Fitting a helical minibinder to a cupin domain

The surface this binder covers is a patch of beta strands and adjoining loops, where exposed hydrophobic side chains lie among polar and acidic ones. It belongs to a cupin type-2 domain-containing protein from Chloroflexota, and the binder, a 66-residue minibinder, meets it with its second and third helices.

Target sequence: MKKLKATIHKFSGHWPLKLRWENQRSRDYHASHVSSVSETWLIGKPEGAENFAMRYYKVGEEGFSRKEQHPYDHGILILHGQGLVHLGDSDHPISQGDVVYIPADMEHQLINTSQEPLGFLCIIPARREKNGAVVWADENIVFD

Starting binder: MEAIFRLVRRLVEEGRESSHGILARLIRRVRRQVRKEGMDREETAEFYAEVFRVYYELERERERRQ

The two are predicted to dock like this:
């Protein structure tokens, strides 16, 4: 029978600009834009999550996420900084404390609009069916 | 002020750069203008929103024509 197991990732960083957790799985994106985007997976397959995954994104000065859309929704909580979020046909200033819900298939992009990093939590489904198989959201990610 | 909107139109409509490259250049240009004008937090947020509203509208129009 499956063994129930909880996980605690202790915070080991500094608010608001150096957020870190013990045993964090992180990667940096190296793109042609000025600032890197980093992604830290806090809840996913290693934790046994079946319904949702949780990630922390940091968008550096002059940085931005890719413009994307997915067949699943996103829940976002802005932890620090200021930005602009593109949502379908409209664009909205966002800052610390704001919550953004992005429906499935809605085009979105986040842009850092200040000199300080823009940091946010992003919640997505932990798994999806793809071609008859279950695929985890963090499957095949190479972490730094 | 009008110069940045002409830049947005030129970069998007000329189609020589990727959207990624255009965004990087626009962000740098907006930041320079914010510093030049001494914009406060609210002014900065409004300015970014207006510039990028125009950017996304022009990109959408370009995508329709393709």
């Amino acid at each position: 029978m499956k063994k129930l197991k909880a996980t605690i990732h202790k915070f080991s960083g500094h608010w608001p600009l150096k957020l870190r957790w013990e045993n964090q799985r992180s990667r940096d994106y190296h793109a042609s834009h000025v600032s890197s985007v980093s992604e830290t997976w806090l809840i996913g397959k290693p934790e046994g999550a079946e319904n949702f995954a949780m990630r922390y994104y940091k968008v550096g000065e002059e940085g931005f996420s890719r413009k994307e859309q997915h067949p699943y929704d996103h829940g976002i909580l802005i932890l620090h900084g200021q930005g602009l979020v593109h949502l379908g046909d409209s664009d909205h200033p966002i800052s610390q404390g704001d919550v953004v819900y992005i429906p499935a298939d809605m085009e979105h992009q986040l842009i850092n609009t200040s000199q300080e990093p823009l940091g946010f939590l992003c919640i997505i489904p932990a798994r999806r069916e793809k071609n008859g198989a279950v695929v985890w959201a963090d499957e095949n990610i190479v972490f730094d | 002020m009008e110069a940045i909107f002409r830049l947005v139109r030129r970069l998007v409509e000329e189609g020589r750069e990727s959207s990624h490259g255009i965004l990087a250049r626009l962000i740098r240009r907006v930041r320079r203008q914010v510093r030049k004008e001494g914009m406060d937090r609210e002014e900065t947020a409004e300015f970014y929103a207006e510039v990028f509203r125009v950017y996304y509208e022009l990109e959408r129009e370009r995508e329709r024509r393709q």

All structures and binding effects here are model predictions, not experimental findings. Each step edits the parent sequence, the best design so far, and is compared with it.

What would you expect if I27→L/Y56→F were applied to the binder? Expect much weaker binding. In the parent, I27 on the second helix rests against target E62, F64 and I111, while Y56 on the third lies against target H86 and D91 and hydrogen-bonds to Q109. Leucine branches differently, and phenylalanine lacks the hydroxyl. The variant cannot be placed reliably, so its contacts are unknown.

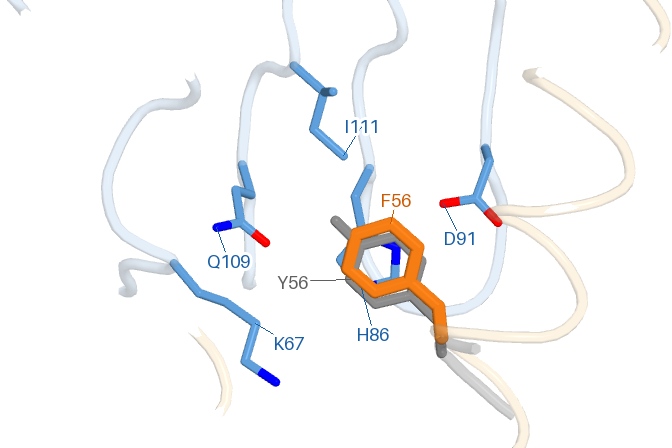
Y56→F near target H86, D91 and Q109, with the old side chain gray, the new one orange and target residues blue. Each close-up shows one of several predicted models, with close polar atoms joined by dashes; the discussion ignores those that don't recur across predictions.

Is I27→L/E63→P something I'd regret ordering? Probably, as predicted binding gets worse. L27 keeps isoleucine's neighbours, and binder Y56 gains contact with target I111. Binder E63, however, formed a salt bridge with target K67, albeit near the like-charged E107, and proline makes no lasting contact. Proline also disrupts helices, though either edit could be responsible.

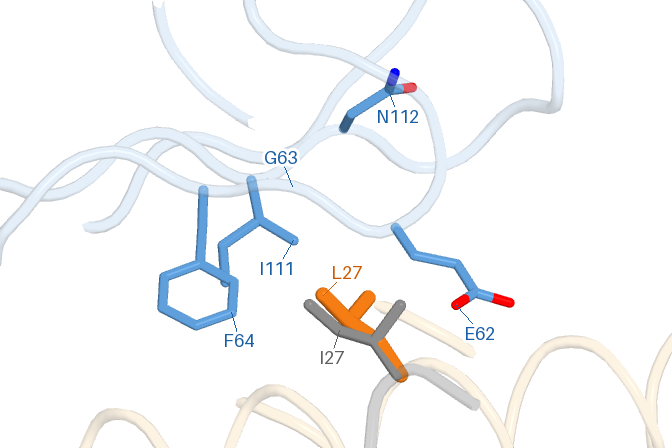
I27→L beside target E62, F64 and I111.

Does Y56→T/R60→N make this a better or a worse binder? A far worse one, by prediction, with no dependable placement. Threonine is probably too short to replace the ring lying against target H86 and D91, and neutral asparagine cannot reproduce binder R60's salt bridge with target D89.

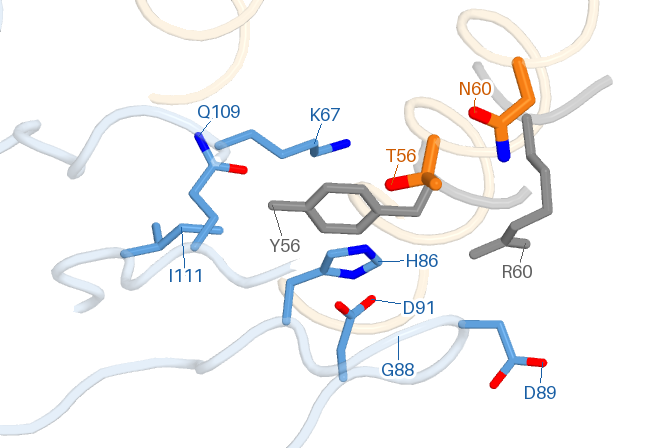
Y56→T/R60→N near target H86, D89, D91 and Q109.

What should we expect from F52→Y/E63→D? Expect much weaker binding, with the binder's position left uncertain. Binder F52, on the third helix, covers target L84 and I111, a greasy spot that may not accommodate a hydroxyl. Aspartate keeps the charge at binder position 63 but has less reach toward target K67.

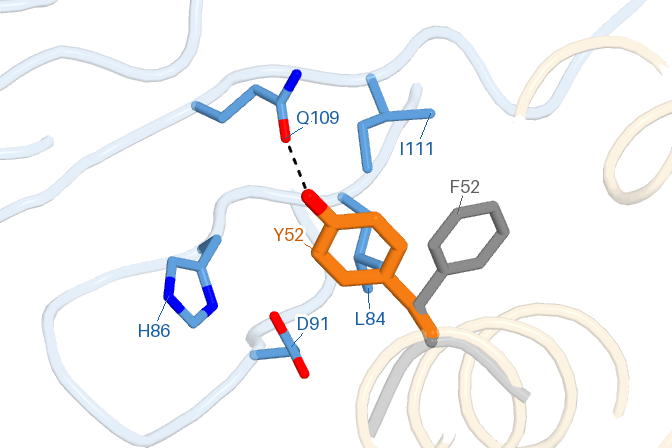
F52→Y near target L84 and I111.

Would I regret ordering R16→K/Y56→F? Probably, since modelled binding weakens. Binder position 16 lies in a loop and has no steady hold on the target with either residue. F56 touches target K67, H86, D91, Q109 and I111 but loses the hydrogen bond to Q109. That loss is the likelier cause, although the edits are not separated.

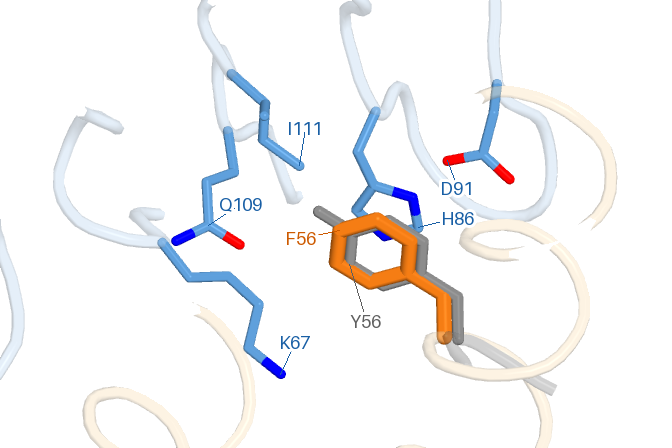
Y56→F among target K67, H86, D91, Q109 and I111.

Could you assess whether R53→S makes a better or a worse binder? A better one, the model predicts. On the binder's third helix, arginine and serine alike only graze target D91, so the contacts do not explain the gain. The edit enters the parent sequence.

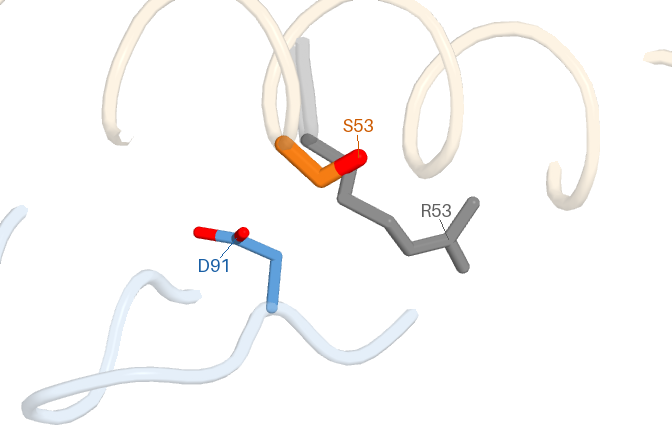
R53→S near target D91.

What would you expect of L23→M/R41→Q? Expect stronger binding. On the second helix, L23 touched target F64, and the longer, flexible methionine reaches I111 as well. On the third, Q41 keeps arginine's contact with target Q82 and adds a hydrogen bond, as paired amides readily do. Meanwhile binder R28 draws back from target E62, and binder R60 trades its salt bridge with target D89 for simple contact. Either edit may supply the gain, and both are carried forward.

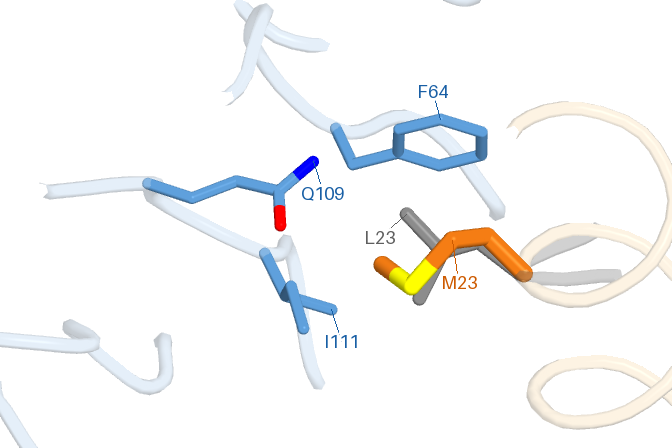
L23→M beside target F64, Q109 and I111.

Is A49→N/Y56→T an order I'd regret? Probably, for predicted binding falls sharply and no trustworthy arrangement emerges. Binder A49 just brushes target L84, a hydrophobic neighbour that may not welcome a larger, polar asparagine. Threonine again removes the ring at binder position 56 and presumably its bond to target Q109.

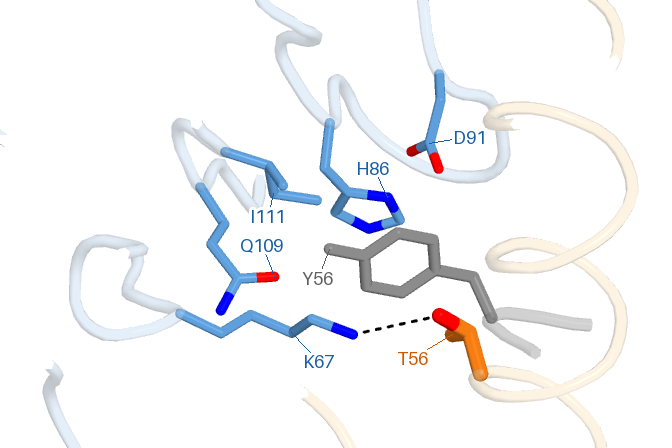
Y56→T near target H86, D91 and Q109.

Is the binder better or worse with R28→D/R31→Q? Much worse, as modelled, and it cannot be positioned with confidence. Both arginines sit on the second helix, where R31 forms salt bridges with target E61 and E62, and R28 skims E62. Neutralizing one and making the other acidic plausibly turns attraction to this loop into repulsion.

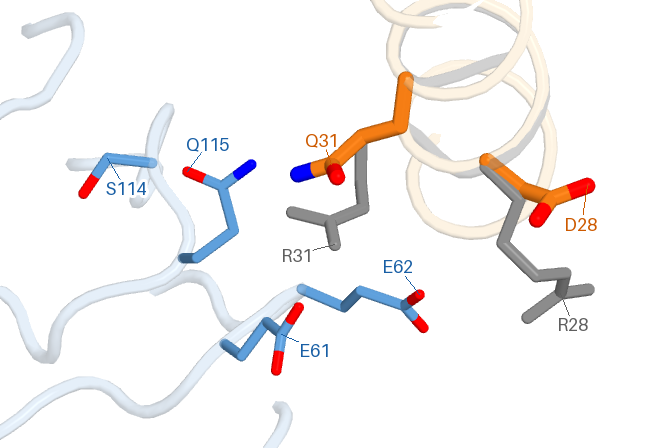
R28→D/R31→Q laid onto the parent's pose, near target E61 and E62.

What should I expect if H20→W/R31→E is applied? Expect far weaker binding, with no settled position on the target. Binder H20, on the second helix, touches target S32, H33 and F64 and hydrogen-bonds to the backbone of V34, a space tryptophan may overfill. Glutamate at binder position 31 would face target E61 and E62 with their own charge.

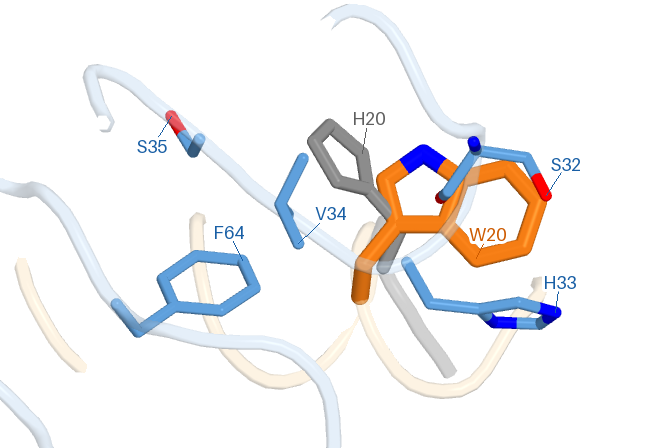
H20→W laid onto the parent's pose, near target S32, H33, V34 and F64.

Would R31→Y/R60→K be a regrettable order? Probably, as computed binding is much worse. Binder Y31 touches target E61, E62 and Q115 and hydrogen-bonds to E61, but the salt bridges are gone. Binder K60 keeps arginine's hydrogen bond to the backbone of target G88 and forms a salt bridge with D89. Further contacts appear elsewhere, yet do not rescue the design, which suggests that the charge at binder position 31 matters more.

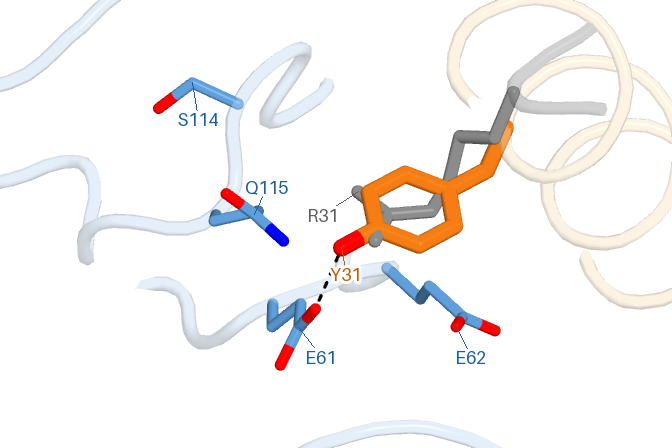
R31→Y beside target E61, E62 and Q115.

Does Q41→P give a better or a worse binder? Neither, as predicted binding stays comparable. Proline gives up the binder's contact and hydrogen bond with target Q82, so that bond appears dispensable. This hints that M23 contributed more to the earlier gain. The parent keeps Q41.

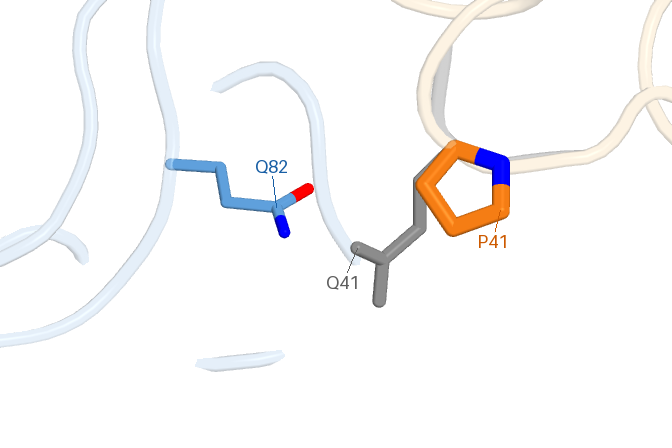
Q41→P near target Q82.

What would you expect from V8→A/H20→D? Expect stronger binding. Position 8, on the binder's first helix, has no lasting target contact before or after. Binder D20 still meets target F64 but gives up S32, H33 and the backbone bond to V34. Elsewhere, binder A24 settles against target V34 and binder Y48 against I111. A smaller residue at 20 may let the helices seat better, though neither edit is tested alone. Both join the parent sequence.

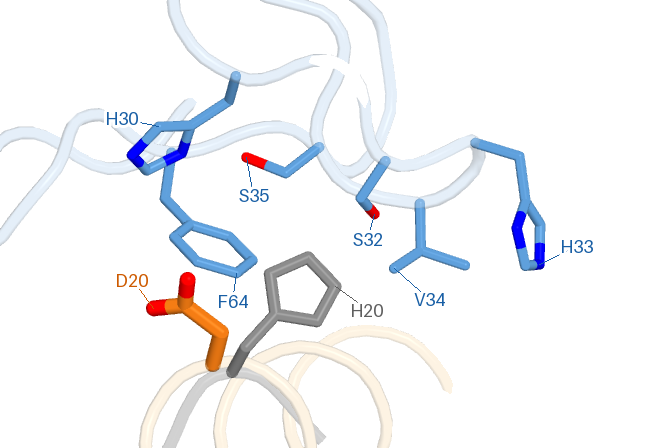
H20→D near target S32, H33, V34 and F64.

Is G21→E/E63→A something I'd regret? Not really, since modelled binding is about unchanged. On the binder's second helix, glycine made no steady contact, and glutamate only grazes target H33. Binder E63 by now scarcely reaches target K67, so alanine has little to lose. Binder M23 picks up target Q109, but the parent stays as it is.

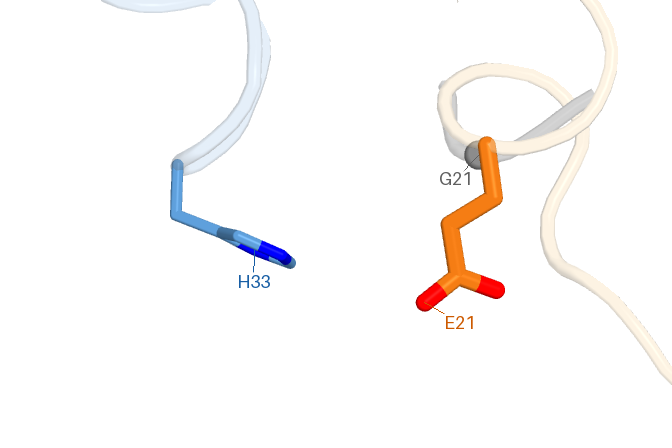
G21→E near target H33.

Could you judge whether R28→K leaves the binder better or worse? Neither, according to the prediction. Binder K28 forms a salt bridge with target E62, which arginine only brushed. An exposed ion pair competes with water and may add little, and the parent retains R28.

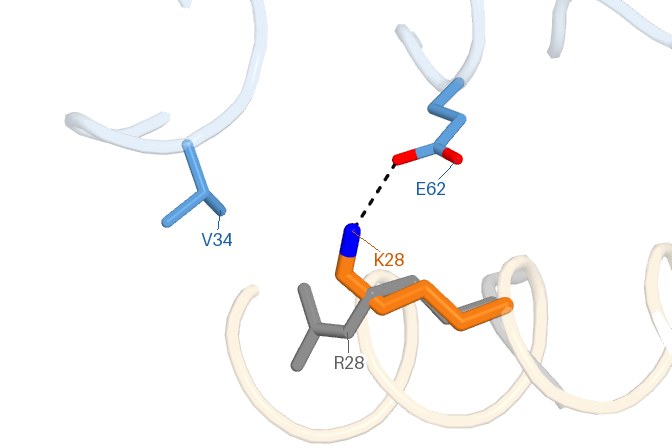
R28→K near target V34 and E62.

What would you expect if I27→L/Y56→F were applied to the present parent? Expect much weaker binding. Binder L27 still touches target E62, F64 and I111, and F56 lies against H86, D91 and I111, without the bond to Q109. Binder Q41 also loses its bond to target Q82, and binder Y48 leaves I111. Small changes in shape and polarity seem to unsettle the wider interface.

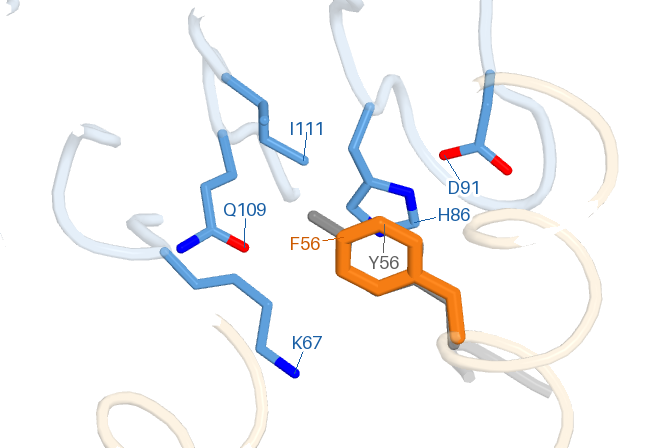
Y56→F near target H86, D91, Q109 and I111.

Would I be sorry to order A24→R/I27→L? Probably, because predicted binding worsens. Binder A24 fitted against target V34, whereas arginine merely skims H33, V34 and F64, perhaps too long to tuck in. Binder L27 keeps target F64 and I111 but loses E62, which binder R28 now touches. Again the Q82 hydrogen bond goes, as does binder Y48's contact with target I111.

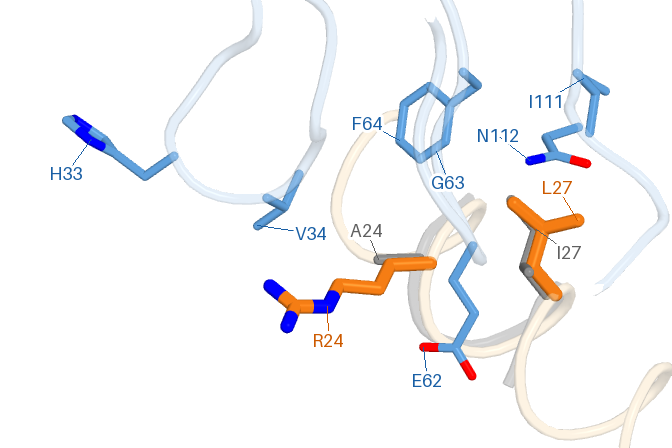
A24→R/I27→L near target V34, E62, F64 and I111.

Does A45→G/Y48→S turn this into a better or a worse binder? A worse one, by the model's estimate. On the third helix, A45 rested on target P93, and Y48 covered target I111 and T113. The smaller replacements make only glancing contact, G45 with L84 and P93, and S48 with L84 and T113. Binder R28 gains a salt bridge with target E62 and binder R31 reaches T113, apparently too little to offset the lost packing.

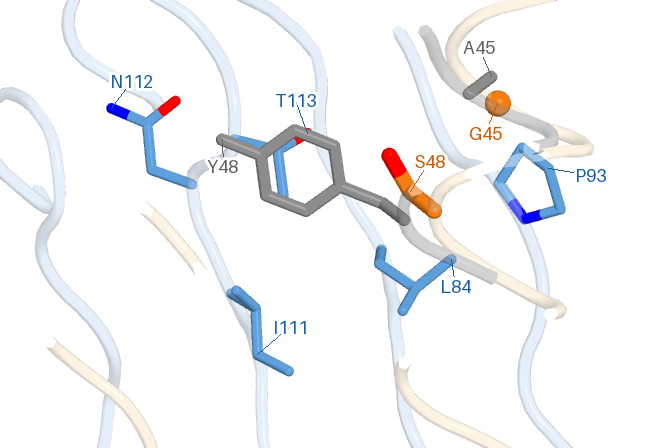
A45→G/Y48→S near target L84, P93, I111 and T113.

The best design overall carries V8→A/H20→D/L23→M/R41→Q/R53→S. It is predicted to bind far better than the starting binder, with a confidently modelled interface.

Final sequence: MEAIFRLARRLVEEGRESSDGIMARLIRRVRRQVRKEGMDQEETAEFYAEVFSVYYELERERERRQ

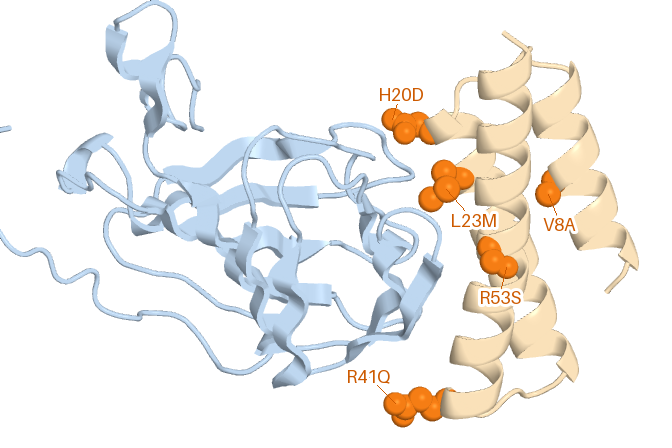
The final complex, with the target pale blue, the binder pale orange and side chains that differ from the start shown as orange spheres.

So what does this target want from a binder? The predictions favor hydrophobic cover for target F64, L84 and I111, supplied by binder M23, I27, Y48 and F52, with small alanines at 24 and 45 against target V34 and P93. They favor a positive arginine at binder position 31, facing target E61 and E62, and a tyrosine at 56, whose ring lies against target H86 and D91 while its hydroxyl bonds to Q109. The best design also has short polar residues at binder positions 20 and 53, and R60 beside target D89. Binder positions 21, 28, 41 and 63 tolerate some substitutions.

The predictions argue against removing the charge at binder position 31, replacing Y56, or swapping I27 for leucine, since every variant doing so fares worse. They also discourage bulk at 20, 24 or 49, a hydroxyl at 52, and shrinking 45 and 48. All these warnings come from paired edits, so each position's share remains an inference.